The target was a response regulatory domain-containing protein from Enterobacteriaceae.

Target sequence: MINVLVVDDDAMVAELNSSFIGQVPGFHCVGTAATPQQAREFLFNSETPIYLVLLDIYMQQENGLDLLPELRQAQSSVEVIIISSAADAENIKTSLHYGVVDYLIKPFQFPRFEEALTGWRQKKSLMDNQHYYQ

Starting minibinder sequence: MSEEEEREVGKRLMKEMIKRQPAYREIFKEQFGEDIDSEESYKEFAKEMKKLAGEGSLERFLKLLKRLESQ

Structure prediction before any mutation:
């Protein structure tokens, strides 16, 4: 079971994402965080392992991208999928710099949302079973 | 929940999503056609939401919508 944290200050979007995650086999939403500080509590101060974060960049007057360097400084193996509004070329560049898994334009693009989760699972499975295929 | 009730939840949810993020209007047009303010579009949206978020999801989303409207 792949534990996912949703980070989004929009309660509606967070609920939708949690519901969508619950319908993808093998994934589980362990919580939602409306602020970067709440996300830090899940990521650094909780015993529940988190493998994947769905991260909204713009949370009111805070930039969710600040979590990326914190994760790397902590040497965390947590993977990140960025969710953003359109026309965020500078944030795409930053996301690539920190090696995020995928970048989505808000999660209600149904085919892309499921593709992002299954693509991550498929890539992770290939890495774990690399000797079976090579 | 009746089919008419589901359509009404679909309408309210779609409108609230567009209100919160206008970019959703174009996303919905790509998926449901240019006339997204139609009863057919609301019905199809509700059906897709149930498919993606599971049985009983529209009841949860209705409760969420009511809570957000009271804030």
């Amino acid at each position: 079971m792949i534990n996912v944290l949703v980070v989004d200050d929009d309660a509606m979007v967070a609920e939708l994402n949690s519901s969508f995650i619950g319908q993808v086999p093998g994934f589980h939403c362990v919580g939602t965080a409306a602020t970067p500080q709440q996300a830090r509590e899940f990521l650094f101060n909780s015993e529940t392992p988190i493998y994947l974060v769905l991260l909204d960049i713009y949370m009111q007057q805070e930039n969710g991208l600040d979590l990326l360097p914190e994760l790397r400084q902590a040497q965390s193996s947590v993977e990140v999928i960025i969710i953003s509004s359109a026309a965020d070329a500078e944030n795409i560049k930053t996301s690539l710099h920190y090696g995020v898994v995928d970048y989505l334009i808000k999660p209600f693009q149904f085919p892309r949302f499921e593709e992002a989760l299954t693509g991550w699972r498929q890539k992770k499975s290939l890495m774990d079973n690399q000797h079976y295929y090579q | 929940m009746s089919e008419e009730e589901e359509r009404e939840v679909g309408k309210r949810l779609m409108k609230e999503m567009i209100k919160r993020q206008p970019a959703y209007r174009e996303i919905f047009k790509e998926q449901f056609g240019e006339d997204i303010d139609s009863e057919e579009s609301y019905k199809e949206f509700a059906k897709e939401m149930k498919k993606l978020a599971g049985e009983g999801s529209l009841e949860r989303f209705l409760k969420l919508l009511k809570r957000l409207e009271s804030q």

Every structure here was predicted, and every binding outcome was inferred from those predictions rather than measured.

## Round 1: positions 28 and 67

Swapping the binder's Phe28 to Trp and Arg67 to Phe sent computed binding down. Phe28 had made no consistent target contact, and Arg67 had only grazed the target's Ala11. The variant could not be placed confidently on the target, and such sparse contacts did not explain why. The starting design remained the current lead.

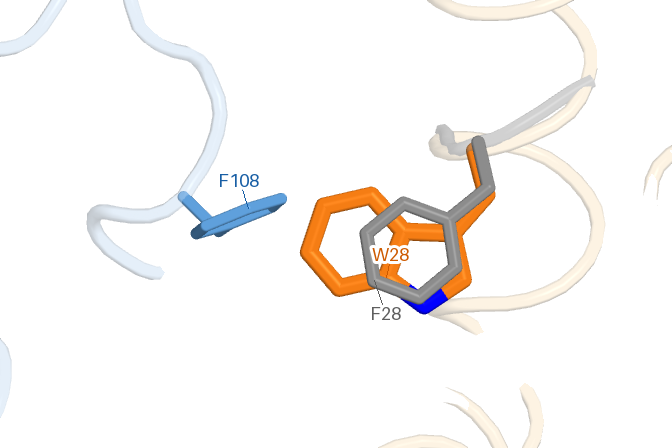
Phe28 to Trp is overlaid on the earlier pose, with the old side chain gray, the new one orange and the target's Phe108 blue. The close-ups each come from a single predicted structure, whose polar contacts are dashed; the discussion ignores those that don't recur across predictions.

## Round 2: positions 13 and 53

With Leu13 to Ile and Ala53 to Asn, the design was expected to be a weaker binder. Leu13 had rested against the target's Met12, and Ala53 against its Phe20. No reliable pose emerged, and the pair was dropped. A larger, polar Asn may have fitted poorly beside the aromatic ring, but this round could not separate the swaps.

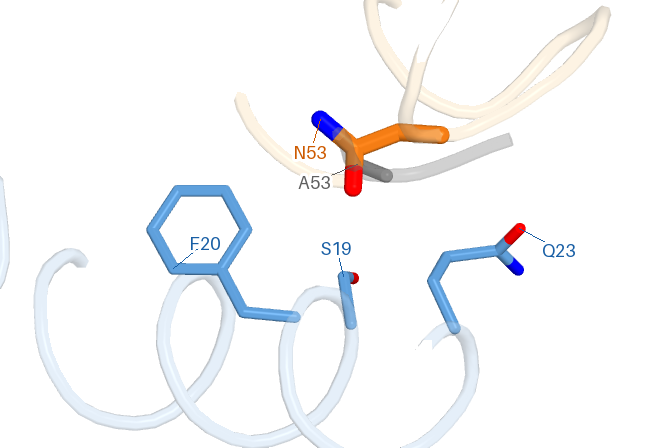
Ala53 to Asn is overlaid on the earlier pose near target Ser19, Phe20 and Gln23.

## Round 3: position 17

Met17 to Phe, in the binder's first helix, made computed binding go up. Like Met, the ring lay against the target's Met12 and Leu16. Elsewhere, binder Phe61 gained contact with target Met12, and binder Leu68 with Ala11 and Met12, while binder Glu16 lost Met12 and binder Met49 lost target Phe20. A broader, stiffer side chain probably filled this hydrophobic patch better. The variant became the current lead.

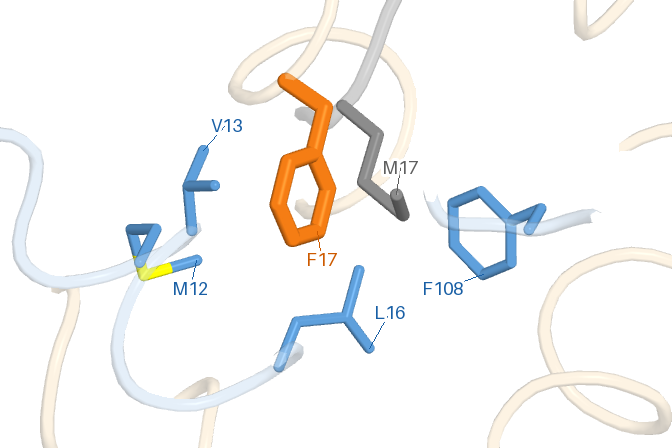
Met17 to Phe is shown with target Met12, Val13, Leu16 and Phe108.

## Round 4: position 20

Changing the binder's Arg20 to Lys made it far less likely to bind, by the model. Arg20 had formed a salt bridge with the target's Asp10 and leaned on its Met12. Lys kept the charge but gave no dependable pose, suggesting that the reach and flat, hydrogen-bonding guanidinium group of Arg mattered too.

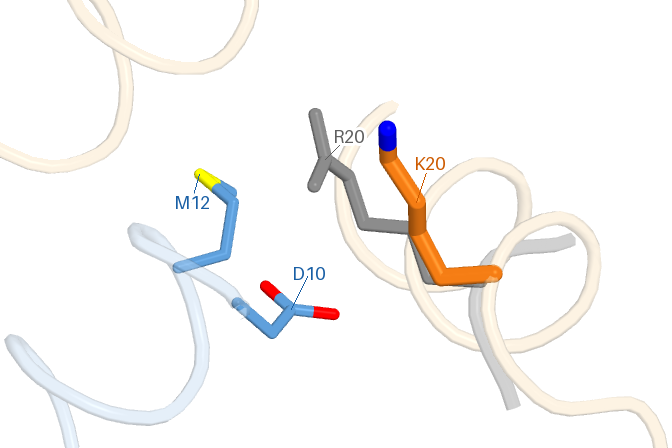
Arg20 to Lys is overlaid on the earlier pose beside target Asp10 and Met12.

## Round 5: positions 17 and 61

Phe17 to Met together with Phe61 to Met was computed to be strongly unfavorable. Both binder rings had covered the target's Met12 and Leu16, with Phe61 also meeting its Glu15. With flexible chains in their place, the pose became uncertain. Undoing round 3 probably contributed, though the share owed to position 61 was unknown.

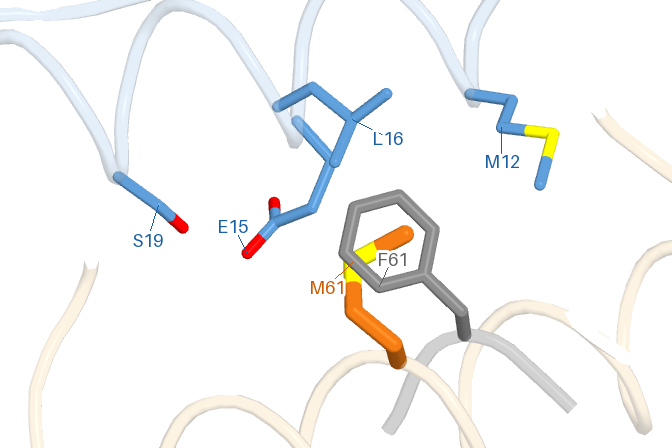
Phe61 to Met is shown with target Met12, Glu15, Leu16 and Ser19.

## Round 6: position 20

Swapping the binder's Arg20 to Asn drove computed binding sharply down. Asn is short and neutral, so it presumably could neither replace the salt bridge to the target's Asp10 nor stretch along its Met12. The model found no convincing placement, and Arg20 stayed.

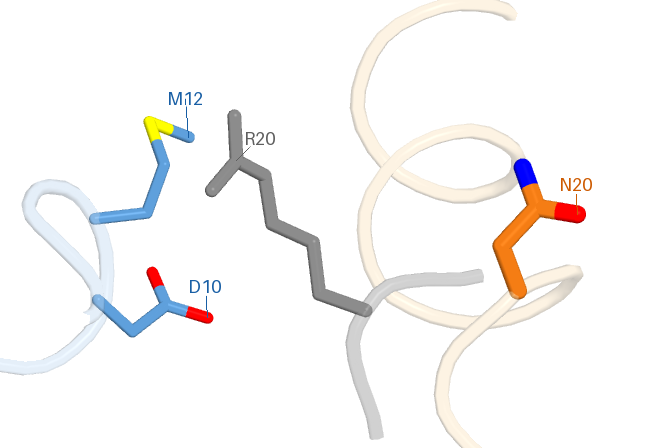
Arg20 to Asn is superimposed on the earlier pose by target Asp10 and Met12.

## Round 7: position 17

After Phe17 to His, the design was expected to be a much weaker binder. Phe17 had nestled against the target's Met12 and Leu16, whereas the variant had no trustworthy pose. His is also aromatic, but smaller and more polar, which likely made it a poor partner for those greasy side chains.

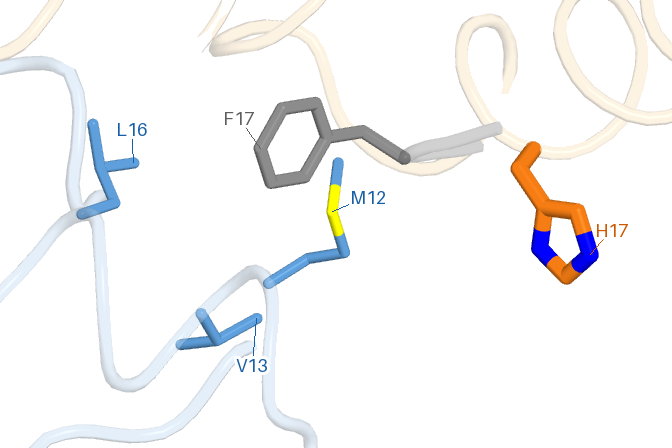
Phe17 to His is overlaid on the earlier pose with target Met12, Val13 and Leu16.

## Round 8: positions 24 and 61

Tyr24 to Val and Phe61 to Leu left the binder much less likely to bind, by the model. Tyr24, on the second helix, had touched the target's loop residues Pro107 and Phe108, and Phe61, on the fourth, its Met12, Glu15 and Leu16. The variant's placement was unresolved. Smaller aliphatic side chains may have left gaps at either site.

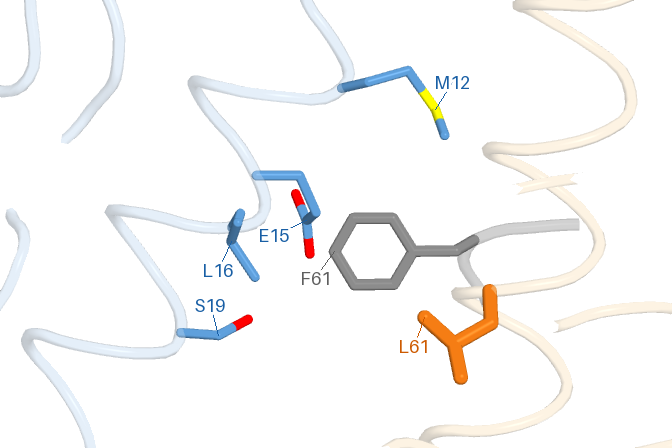
Phe61 to Leu is overlaid on the earlier pose with target Met12, Glu15, Leu16 and Ser19.

## Round 9: position 60

The binder swap Arg60 to Asn was computed to be unfavorable. Arg60 had made a salt bridge to the target's Glu15 and a hydrogen bond to its Ser19. Asn can hydrogen bond, but probably lacked the length and charge to serve both partners. No firm pose was obtained.

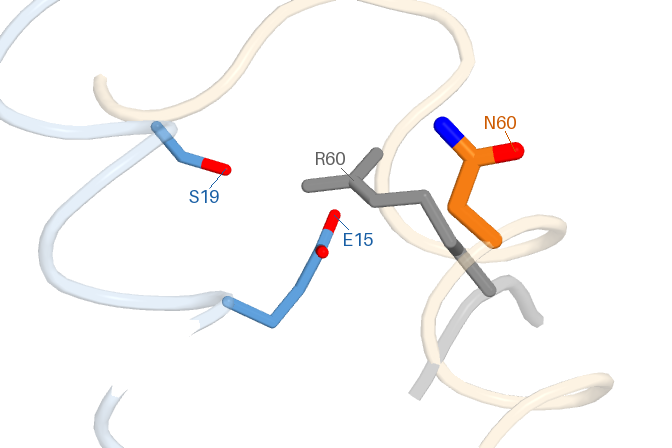
Arg60 to Asn is shown beside target Glu15 and Ser19.

## Round 10: positions 13 and 64

When the binder took Leu13 to Gln and Leu64 to Ile, computed binding went down steeply. In the current lead, Leu13 only brushed the target's Met12, while Leu64 sat against its Ala11, Met12 and Glu15. The variant lacked a reliable pose. Added polarity at 13 or branching near the backbone at 64 could have disturbed the fit.

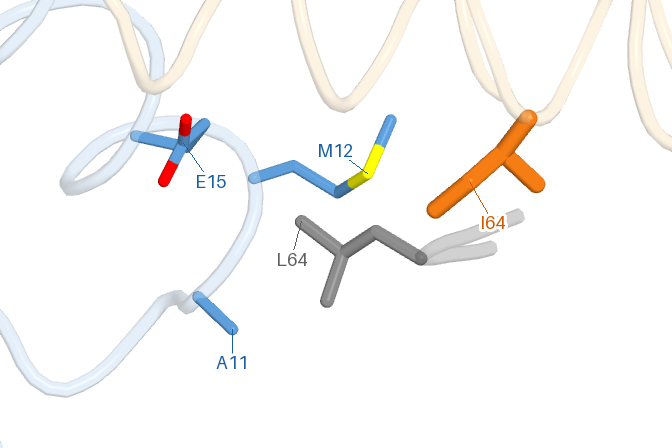
Leu64 to Ile is superimposed on the earlier pose near target Ala11, Met12 and Glu15.

## Round 11: position 24

Tyr24 to Arg gave what was expected to be a far weaker binder. The Tyr ring had lain against the target's Pro107 and Phe108, and the model could not settle the variant on the target. Aromatic rings pair well with proline, so a flexible, charged chain was plausibly a poor substitute.

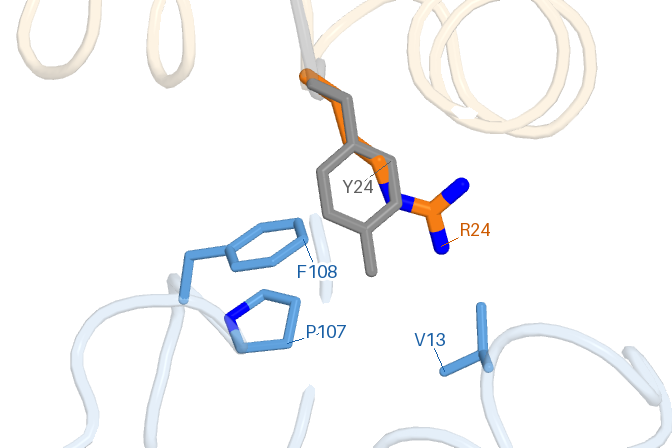
Tyr24 to Arg is overlaid on the earlier pose with target Val13, Pro107 and Phe108.

## Round 12: positions 24 and 61

Combining Tyr24 to Arg with Phe61 to Tyr was computed to be highly unfavorable against the current lead. The binder lost its ring beside target Pro107 and Phe108, added a hydroxyl to the ring facing target Met12, Glu15 and Leu16, and had no credible pose. Since Arg24 alone had been very costly, little could be learned about Tyr61.

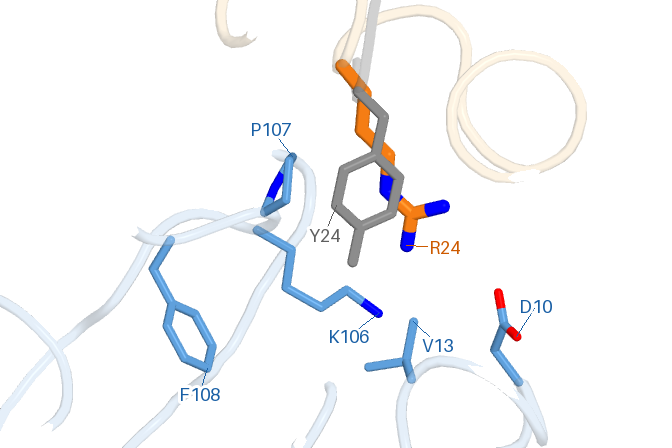
Tyr24 to Arg is shown among target Asp10, Val13, Lys106, Pro107 and Phe108.

## Round 13: position 13

Leu13 to Ile, on its own, made the binder more likely to bind, by the model. Ile merely skimmed the target's Met12, as Leu had. However, binder Glu16 regained Met12 and binder Gln21 formed a hydrogen bond to target Asp10, while binder Leu68 lost target Ala11. The benefit therefore seemed indirect. It also cast suspicion on Asn53 in round 2, although that design had lacked Phe17. Ile13 joined the current lead.

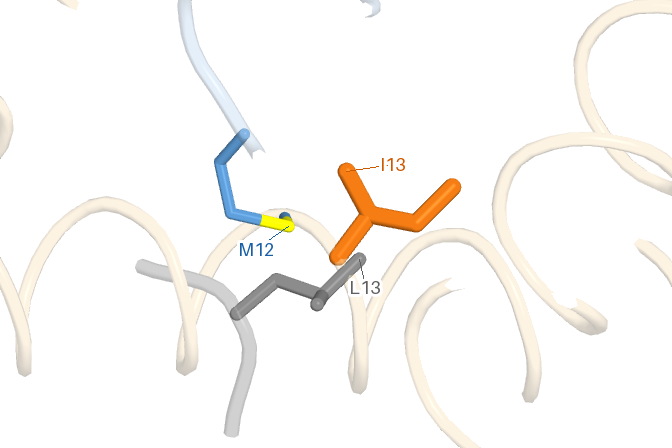
Leu13 to Ile is shown next to target Met12.

## Round 14: positions 17 and 53

With Phe17 to Met and Ala53 to Lys in the binder, computed binding went far down. Phe17 had by now spanned the target's Met12, Val13 and Leu16, and Ala53 had abutted its Phe20. The new pose was uncertain. Losing the ring probably hurt, and a long, charged Lys may have added to the cost.

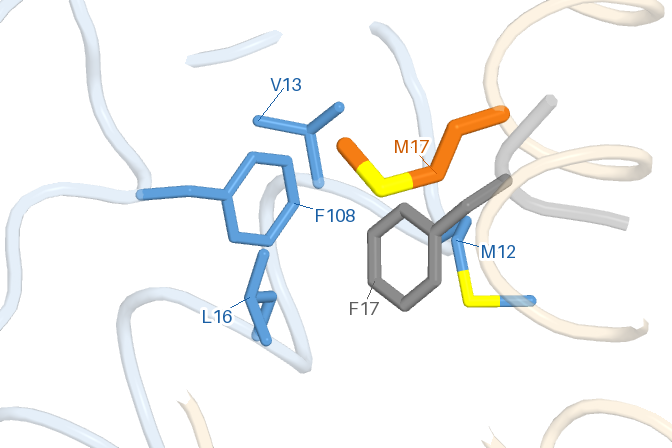
Phe17 to Met is shown with target Met12, Val13, Leu16 and Phe108.

## Round 15: position 16

The swap Glu16 to Asp was expected to yield a much weaker binder. Glu16 had rested on the target's Met12, and the variant could not be positioned with confidence. Asp keeps the charge but is a methylene shorter and less suited to helices, so lost reach or a less stable first helix could have been responsible.

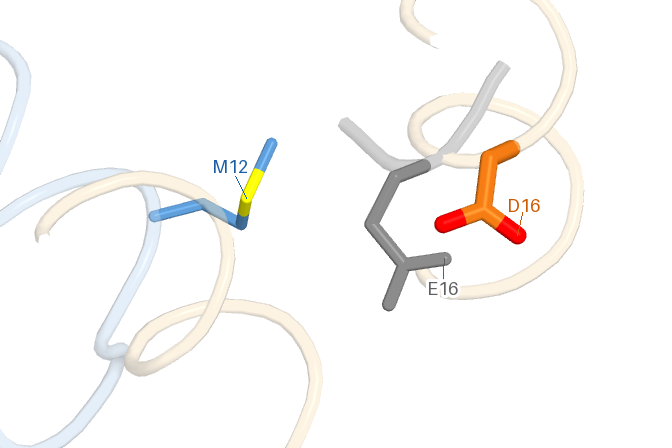
Glu16 to Asp is overlaid on the earlier pose beside target Met12.

## Round 16: position 17

Changing the binder's Phe17 to Arg was computed to be very unfavorable. It put a charge where the ring had met the target's Met12, Val13 and Leu16, and no dependable pose resulted. Together with Met and His, this suggested that the site preferred a large, nonpolar ring.

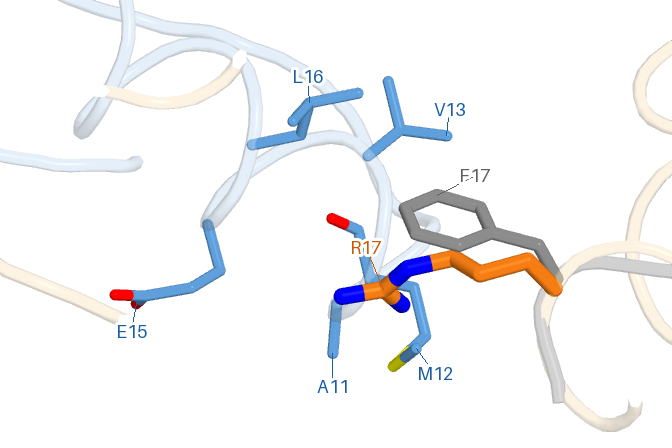
Phe17 to Arg is superimposed on the earlier pose near target Met12, Val13 and Leu16.

## Round 17: positions 52 and 66

Leu52 to Asn and Lys66 to Asp together sent computed binding up. Binder Leu52 had touched the target's Phe20 and Phe110, and Asn kept only Phe110. Position 66 had no lasting target contact before or after. Binder Gln21 also lost its hydrogen bond to target Asp10, and binder Tyr24 a contact with target Val13. The contacts did not explain the gain, and both swaps passed into the current lead.

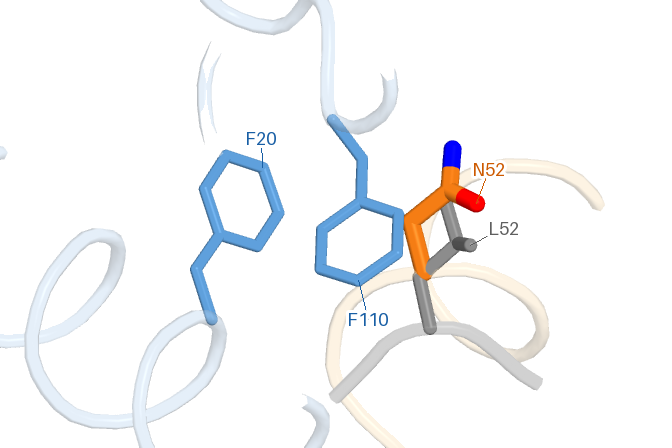
Leu52 to Asn is shown with target Phe20 and Phe110.

## Round 18: positions 27 and 57

Carrying Ile27 to Met and Ser57 to Val, the design was expected to be a stronger binder. Ile27 had only grazed the target's Lys106, Pro107 and Phe108, whereas Met settled against Pro107, Phe108 and Gln109. Val57 lightly touched target Ser19, where Ser57 had made no steady contact. Binder Ala23 and Tyr24 also picked up Pro107, and binder Ala53 reached Ser19. The longer, unbranched Met may have fitted the loop better, but neither swap was tested alone. Both entered the current lead.

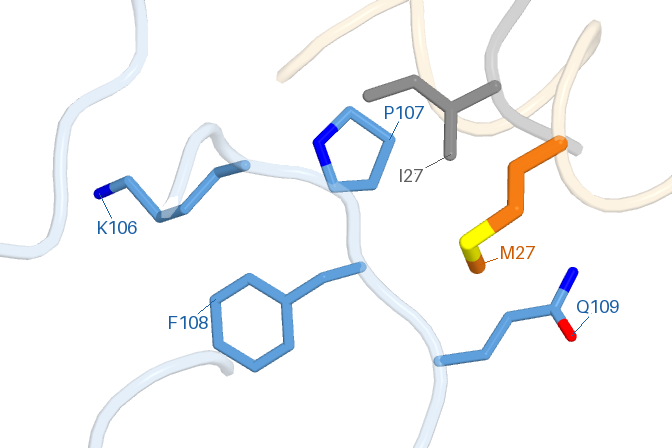
Ile27 to Met is shown along target Lys106, Pro107, Phe108 and Gln109.

## Round 19: position 31

Gln31 to His made the binder less likely to bind, by the model. Both side chains made only glancing contact with the target's Gln109, so the contacts offered no explanation. Gln31 was retained.

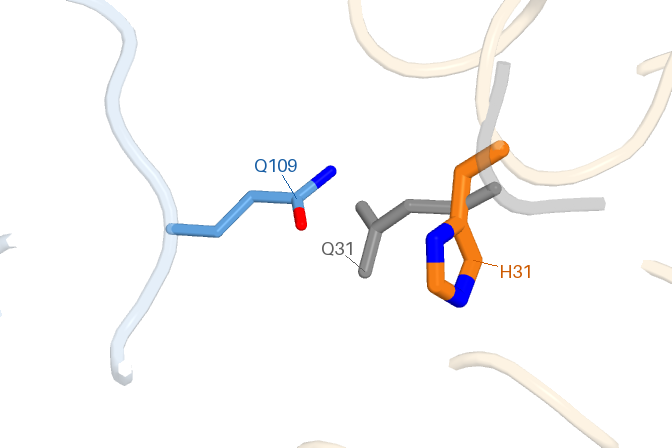
Gln31 to His is shown beside target Gln109.

## What the predictions favored

The best design came from round 18 and was expected to be a far stronger binder than the start. It carried Leu13 to Ile, Met17 to Phe, Ile27 to Met, Leu52 to Asn, Ser57 to Val and Lys66 to Asp.

Final sequence: MSEEEEREVGKRIMKEFIKRQPAYREMFKEQFGEDIDSEESYKEFAKEMKKNAGEGVLERFLKLLDRLESQ

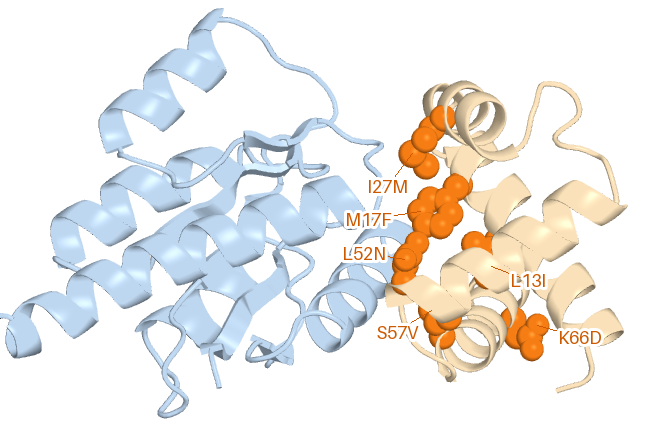
The final complex is shown with the target pale blue, the binder pale orange and the side chains that differ from the start as orange spheres.

The predictions favored a hydrophobic cover over the target helix bearing Met12, Val13 and Leu16. Binder Phe17 outperformed every alternative tried and shared Met12 with binder Phe61, Leu64, Leu65, Leu68 and Glu16. Positions 61 and 64 were changed only in pairs, so their individual needs were less certain. Beside this patch, the model preferred long, positive side chains, with binder Arg20 facing target Asp10 and binder Arg60 facing target Glu15 and Ser19.

The target loop from Pro107 to Gln109 was best met by the binder's aromatic Tyr24 and flexible Met27, the latter introduced alongside Val57. A small Ala53 on the binder sat against target Phe20, and binder Asn52 against target Phe110.

The predictions argued against polar or charged residues at binder position 17, Arg at 24, and short, neutral replacements at 20 or 60. Even Lys at 20 and Asp at 16 were strongly disfavored, suggesting that this target called for side chains of matching length and shape as well as charge.